User: A phenylalanine juts from a loop at the binding site of my target, the chloroplastic thylakoid lumenal 15.0 kDa protein 2 from Liliopsida. How does my 79-residue minibinder meet it?

Target: MGFSKVGTFSGLGSADAKVGVNKPELLPKEFSPVLDVAGFLSSGQVEPNTMENRLIQQIVDLEKDTGYKLRILAQNFPDTPGLAIKDFWVPDDRTIVFVADPTFGNIIHFNVGSTVDLDVPRNFWSRVAGKYGNMFYWKEKGEDASIEGAVVAISKCLRDPTNPNNCSEIN

Starting binder: MALIMYRLKLIAKALREKYGAEKGSEIITKITEKYIKENNLDEDDTRELLNLMPSLIWYIIFGNESSLYQYEDELSQFE

A model of the two together, with the target as the first chain:
């Protein structure tokens, strides 16, 4: 049964000593807006056409066009850089941290800066996570489909958040 | 389920305040694990609770309410 990582709580706090949420050793030396700690953003793919590279290009374009900073962390708890992300990315008021982690069922989790929170309807983040991150969706369509679908929805919303249709059209 | 979700949210806020991001996030994980074992949660309830645990962890790490939006929306559905 391939579900040993999901549904077993003992793996969250007991194995391999430091299960703490501050593991800077999982971070690369060079800056990247996409951190594939888990390795599932490039699995079975060949450079330069990896999911990771496509996401980086979308993030760069979004930031250039809008000033909003999307940052994506793909992980499998307990293997998380955790607190080290704050020093690595130094999230500011215009930053969206998108954590993709299939360990716990819903793969999608967000933290957003204060300017993003003011500009975007608060329920947008829950709706994106509900639509694209639920276990039925990503088990059927794959982690990549969940993440790409969410990024498309986020990009559409952030390119004109004053238009409520752009942040409501995720159905 | 709603009672434990509400309590865990309050505990996460207190842990961050008292112990900081690193230690607080470790403790919330252990508290949740202990709750699941002591209450013999079935597979479905365990999965639902674990599904929301990243919201608590990332709230403790980042310290802003946006980490909890998904958690709060799910909590409202159980009430």
């Amino acid at each position: 049964m391939g579900f040993s990582k999901v549904g077993t709580f003992s793996g969250l706090g007991s194995a391999d000593a430091k299960v703490g949420v501050n593991k800077p050793e999982l971070l690369p030396k060079e800056f990247s807006p996409v951190l594939d700690v888990a390795g599932f953003l490039s699995s079975g793919q060949v450079e330069p056409n990896t999911m990771e590279n496509r996401l980086i290009q979308q993030i760069v374009d979004l930031e250039k066009d809008t000033g909003y900073k999307l940052r994506i962390l793909a992980q499998n708890f307990p293997d998380t850089p955790g607190l080290a992300i704050k020093d690595f990315w130094v999230p500011d008021d215009r930053t969206i941290v998108f954590v993709a982690d299939p360990t716990f069922g819903n793969i999608i989790h967000f933290n957003v800066g204060s300017t993003v929170d003011l500009d975007v309807p608060r329920n947008f983040w829950s709706r994106v996570a509900g639509k694209y991150g639920n276990m039925f969706y990503w088990k059927e369509k794959g982690e990549d489909a969940s993440i790409e679908g969410a990024v498309v929805a986020i990009s559409k919303c952030l390119r004109d958040p004053t238009n409520p249709n752009n942040c409501s059209e995720i159905n | 389920m709603a009672l434990i979700m509400y309590r865990l949210k309050l505990i996460a806020k207190a842990l961050r305040e008292k112990y900081g991001a690193e230690k607080g996030s470790e403790i919330i994980t252990k508290i949740t694990e202990k709750y699941i074992k002591e209450n013999n949660l079935d597979e479905d309830d365990t999965r639902e609770l674990l599904n929301l645990m990243p919201s608590l962890i990332w709230y403790i790490i980042f310290g802003n309410e946006s980490s909890l939006y998904q958690y709060e929306d799910e909590l409202s559905q159980f009430e």

Advisor: Every structure and binding change here is a computed prediction, with nothing measured at the bench. That residue, target Phe77, lies against binder Thr29 and Ile57. The binder's third helix runs from target Phe104 across a sheet to Lys86, and binder Asn64 and Ser67 then hydrogen-bond to target Asn111. Each step makes substitutions in the template, the best design so far.

User: How does T32L+F62T compare with the starting template?

Advisor: It probably underperforms. Binder Phe62, in the third helix, rests against target Lys86, Val97 and Asn111. Threonine hydrogen-bonds to Asn111 but gives up the others, so lost nonpolar coverage is a plausible cause. Binder position 32 has no lasting contact either way.

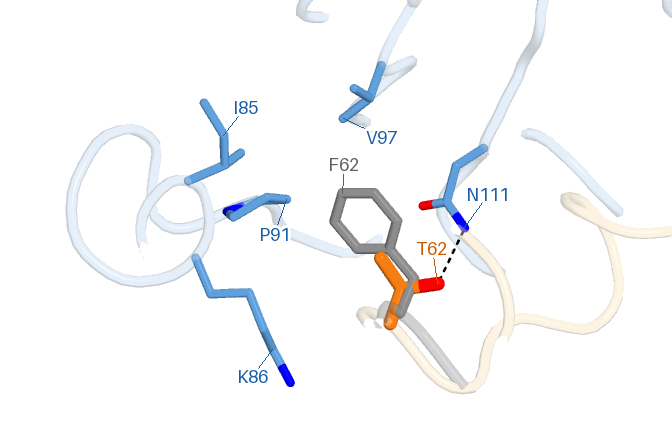
F62T, with the old side chain gray, the new one orange, and target residues including Lys86, Val97 and Asn111 blue. Each close-up shows one of several predicted models, with close polar atoms joined by dashes; the text goes by what most predictions agree on, which may be fewer bonds.

User: Can I order E33K+P54I without losing binding?

Advisor: Yes, binding is predicted to improve, and this becomes the template. Binder Ile54 keeps proline's contacts with target Phe104 and His109 and adds Phe77. It may fill this aromatic patch better while steadying the third helix, although E33K, off the interface, could contribute. Binder Ser55 gains a hydrogen bond to target His109, while binder Tyr69 and Glu72 lose their bonds to target Asp117 and Arg122.

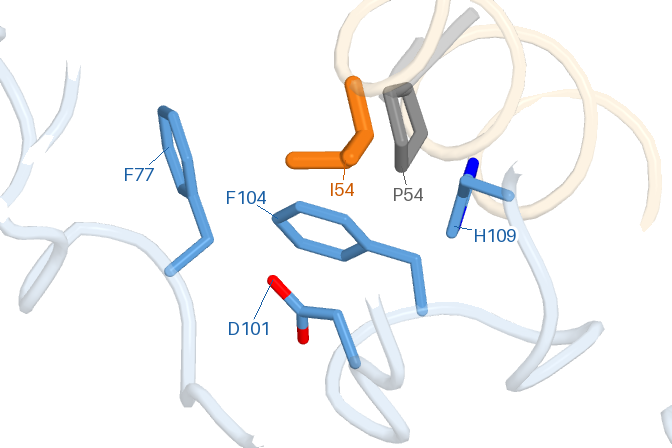
P54I beside target Phe77, Phe104 and His109.

User: T29I+Y69T would impair recognition of the target. True?

Advisor: Not true; predicted recognition improves, and both substitutions carry forward. In the binder's second helix, Thr29 only grazes target Phe77, whereas Ile29 settles against it, as suits a nonpolar side chain beside a ring. Binder Tyr69 is already disengaged, and Thr69 just brushes target Trp125 and Ser126. Neither change is isolated.

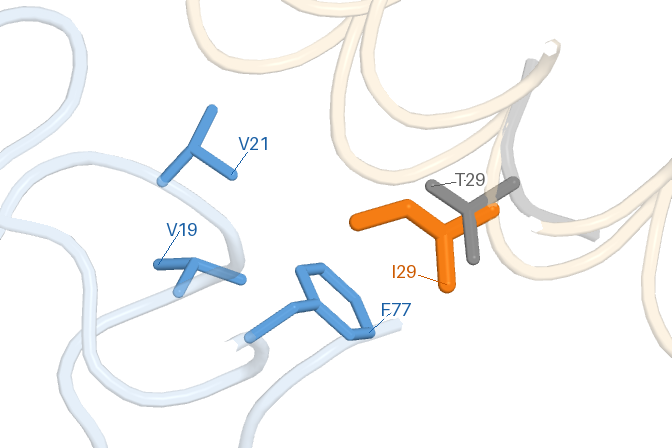
T29I near target Val19, Val21 and Phe77.

User: How does I29V+S67T fare against the template?

Advisor: It probably does worse. Binder Val29 still meets target Phe77, with a smaller side chain. In the fourth helix, Thr67 lacks serine's hydrogen bond to target Asn111, and binder Ser66 loses its bond to the backbone of target Val112. Either site could be responsible.

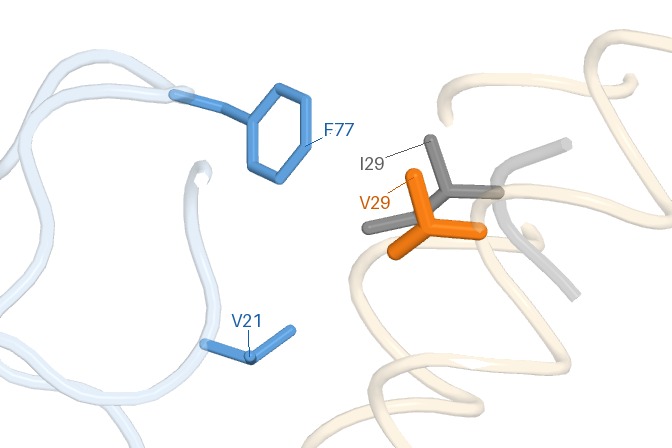
I29V beside target Val21 and Phe77.

User: Can I order F62I+S67L and keep binding?

Advisor: Yes, binding is expected to hold steady, though the template stays. Binder Ile62 retains target Pro91, Val97 and Asn111 and lets go of Lys86, suggesting that an aromatic ring is optional here. Binder Leu67 leans on target Asn111 in place of serine's hydrogen bond.

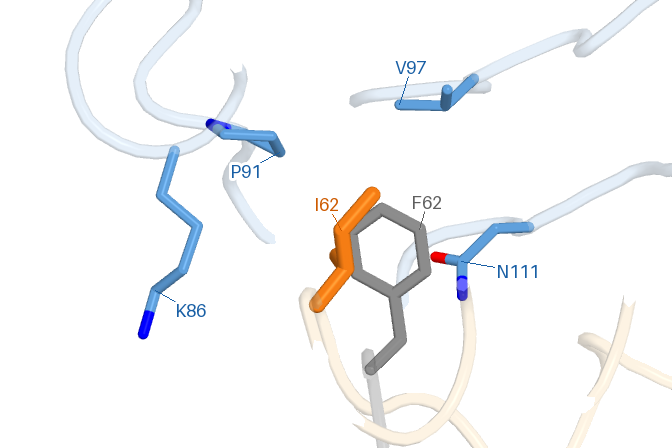
F62I among target Lys86, Pro91, Val97 and Asn111.

User: L50Q+F62P would impair recognition. True?

Advisor: True, predicted recognition falls sharply, and the binder cannot be placed reliably. In the template, Leu50 covers target Phe104, and Phe62 covers target Pro91 and Val97. Glutamine is more polar and proline may distort the third helix, but there are no trustworthy new contacts to check this against.

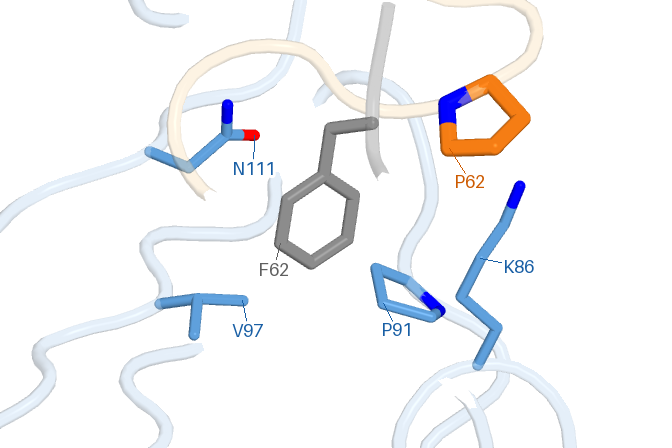
F62P, overlaid on the template's pose, near target Pro91, Val97 and Asn111.

User: What does R47L+S55E do relative to the template?

Advisor: It probably underperforms. Binder Arg47, in the third helix, spans target Phe104, Gly105 and Met135, while leucine reaches only Phe104. Binder Glu55 preserves serine's hydrogen bond to target His109. Shorter reach may be the cost, though the pair also makes this face more negative.

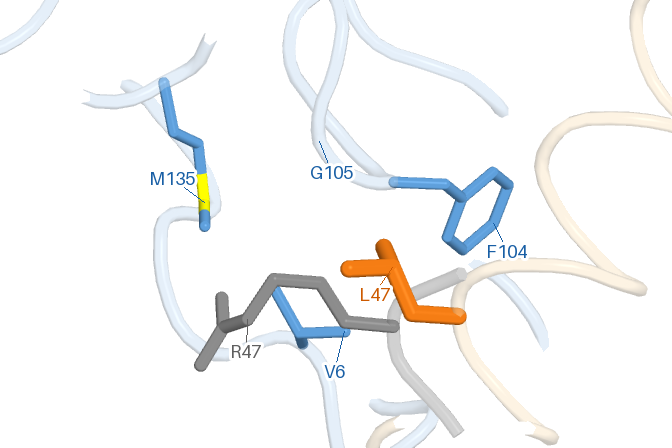
R47L near target Phe104, Gly105 and Met135.

User: Could I order E26R+E72D without giving up binding?

Advisor: Yes, predicted binding stays about level, so the template is unchanged. Binder Glu26 skims target Val19, whereas Arg26 lies against Val21. In the fifth helix, Asp72 adds a salt bridge to target Arg122, which glutamate simply rests against. These contacts bring no evident net gain.

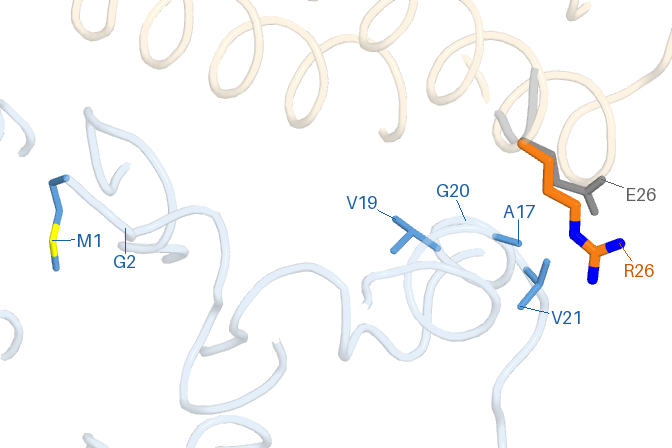
E26R near target Val19, Gly20 and Val21.

User: True or false: E26D+K30Q+I57A+S67D would impair recognition?

Advisor: True, recognition is predicted to weaken. Binder Ala57 meets target Val19 instead of Phe77, and binder Ile29 also leaves that ring. Binder Asp67 drops the hydrogen bond to target Asn111. Binder Asp26 reaches target Lys18 and binder Gln30 brushes target Ala15, apparently too little to compensate.

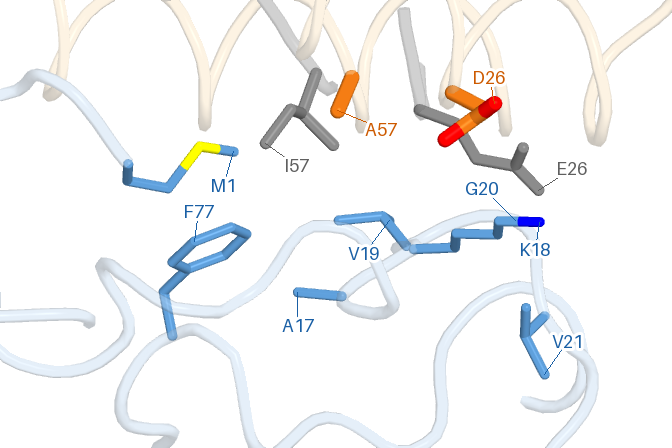
E26D+I57A near target Lys18, Val19 and Phe77.

User: How does S25R+N51M measure up?

Advisor: It probably falls far below the template. Binder Asn51 hydrogen-bonds to the backbone of target Asn106; methionine touches Phe104 and Asn106 but cannot replace that bond. Binder position 25 trades target Val21 for a hydrogen bond to the Gly20 backbone. The binder also shifts, perhaps to accommodate the longer side chains.

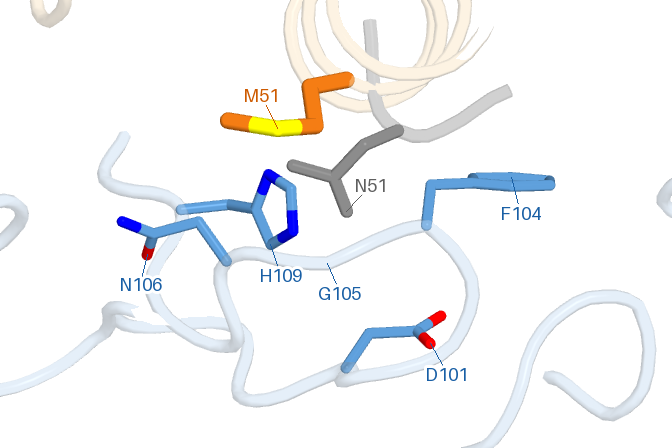
N51M beside target Phe104, Gly105 and Asn106.

User: Can I order A21F+E26N+K30Y+S67V without losing binding?

Advisor: No, binding is expected to drop. Binder Phe21 engages target Leu83 more fully than alanine, but Asn26 makes only glancing contacts and Tyr30 none that persist. Binder Val67 cannot hydrogen-bond to target Asn111. The pose moves, and backbone hydrogen bonds involving target Lys86 and Val112 disappear, which may outweigh the added packing.

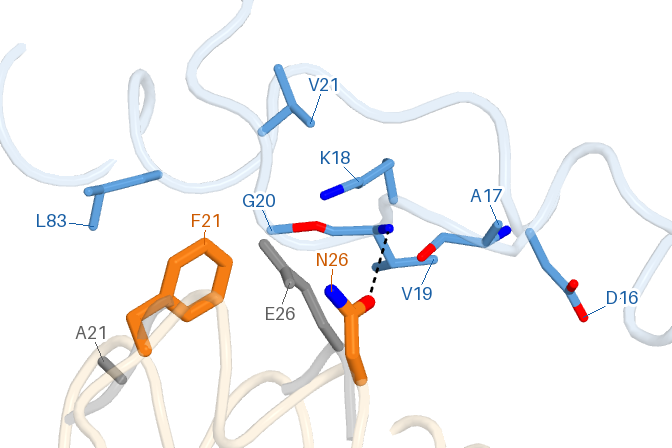
A21F+E26N near target Asp16, Ala17, Val19 and Leu83.

User: R47V+M53F+I54K+F62D would impair recognition. True?

Advisor: True, the predicted loss is large, and no dependable arrangement emerges. In the template, these third-helix positions together cover target Met135, Phe104, Phe77 and Val97. Burying lysine and aspartate against such nonpolar surfaces is plausibly costly, though no single substitution can be blamed.

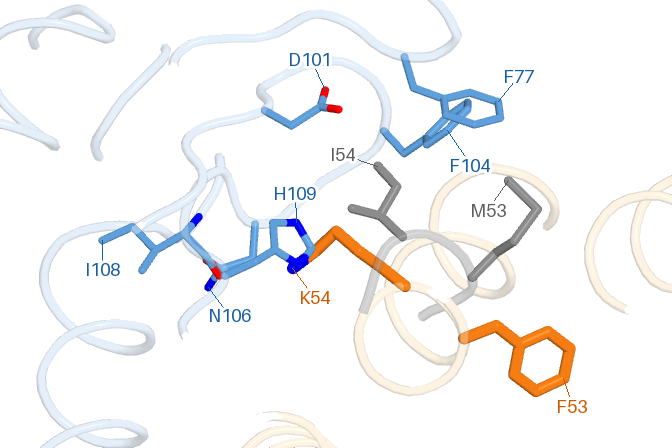
M53F+I54K, overlaid on the template's pose, near target Phe77, Phe104 and His109.

User: How does K30L+L50Q+I54R+F62K compare?

Advisor: It probably does far worse, and its placement is too uncertain to describe. Binder Lys30 has no stable contact to lose, but Leu50 and Ile54 share target Phe104, and binder Phe62 covers target Val97. With either charge at position 62 accompanying a collapse, lost hydrophobic character seems a likelier explanation than charge sign.

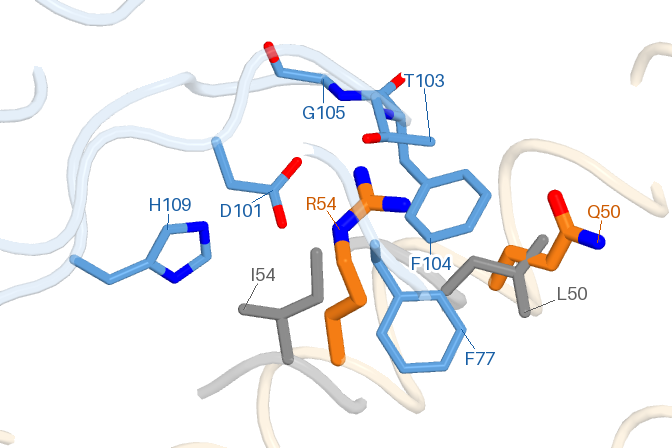
L50Q+I54R, overlaid on the template's pose, near target Phe77, Phe104 and His109.

User: Can I order S25A+D42S+T69Y+E72D and keep binding?

Advisor: Yes, predicted binding improves, making this the template. Where threonine makes only light contact, the restored binder Tyr69 hydrogen-bonds to target Asp117 and lies against Arg122 and Trp125. Binder Asp72 forms a salt bridge with that arginine. Binder Ala25 keeps target Val21, and binder loop position 42 stays off the interface. Since E72D brings no gain alongside E26R, and Tyr69 sits idle in an earlier template, the two may work together.

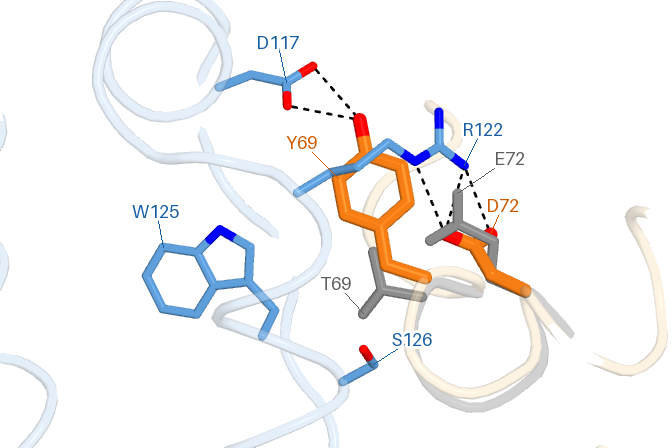
T69Y+E72D beside target Asp117, Arg122 and Trp125.

User: E26T+M53I+I54Y+S67I would impair recognition. True?

Advisor: True, modelled recognition suffers badly. Binder Tyr54 gains hydrogen bonds to target Gln75 and Asp101, yet binder positions 29 and 53 both lose target Phe77. Binder Ile67 forfeits the bond to target Asn111, while position 26 remains peripheral. The bulky tyrosine may crowd its neighbours off the ring.

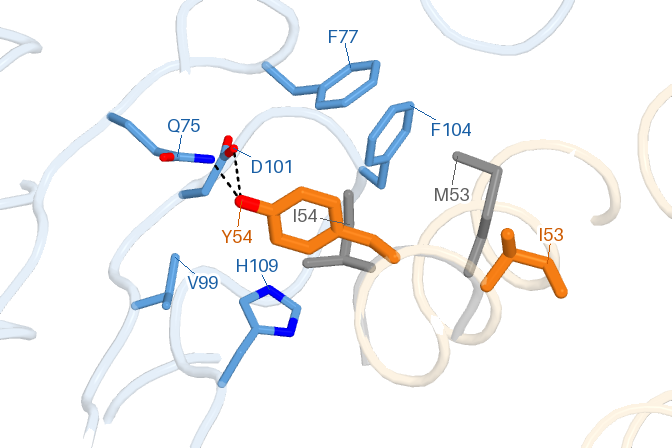
M53I+I54Y near target Gln75, Phe77 and Asp101.

User: How does I54Y+S66Y fare against the template?

Advisor: It probably underperforms by a wide margin. Binder Tyr54 makes the same new bonds, and Ile29 again loses target Phe77. Binder Tyr66 rests on target Val112 and Asp117, sacrificing serine's hydrogen bonds to Asn111 and the Val112 backbone. The repetition casts suspicion on I54Y, although it never appears alone.

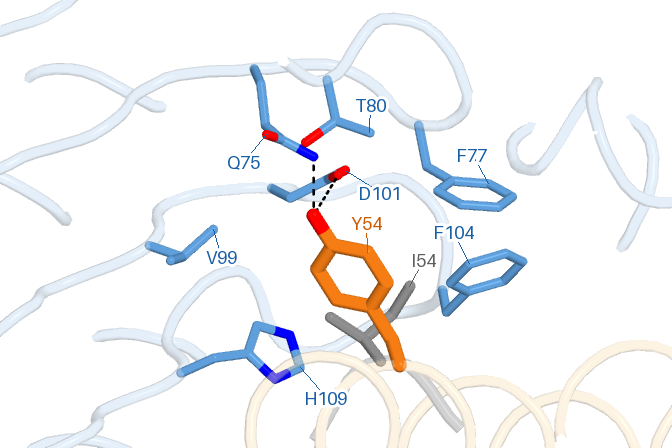
I54Y among target Gln75, Phe77, Asp101 and His109.

User: Which design comes out best overall?

Advisor: The one carrying S25A+T29I+E33K+D42S+P54I+E72D, with Tyr69 restored. It is predicted to bind far better than the start, through a confidently modelled interface.

Final binder: MALIMYRLKLIAKALREKYGAEKGAEIIIKITKKYIKENNLSEDDTRELLNLMISLIWYIIFGNESSLYQYDDELSQFE

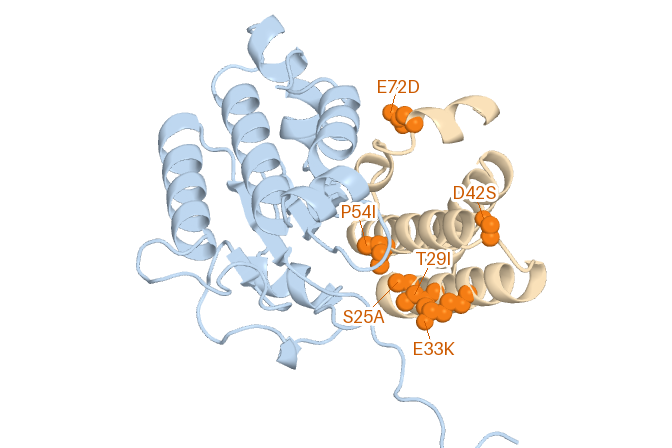
The final complex, with the target pale blue, the binder pale orange and side chains that differ from the start as orange spheres.

User: What does this target want from a binder?

Advisor: The predictions favor a close nonpolar fit around target Phe77 and Phe104, supplied by binder Ile29, Leu50, Met53, Ile54 and Ile57. Binder Trp58 and Ile61, never varied, extend that surface toward position 62, where phenylalanine or isoleucine suits target Pro91 and Val97.

Around this core, they favor binder Arg47 reaching target Met135, binder Asn51 bonding to the backbone of target Asn106, and binder Ser66 and Ser67 beside target Asn111, though leucine at 67 is tolerated in one pairing. Binder Tyr69 and Asp72 suit target Asp117 and Arg122.

They disfavor charge or tyrosine at binder position 54, threonine, proline or charge at 62, glutamine at 50 and alanine at 57, all inferred from combined substitutions. Extra hydrogen bonds appear to be a poor trade when they come with looser packing around target Phe77.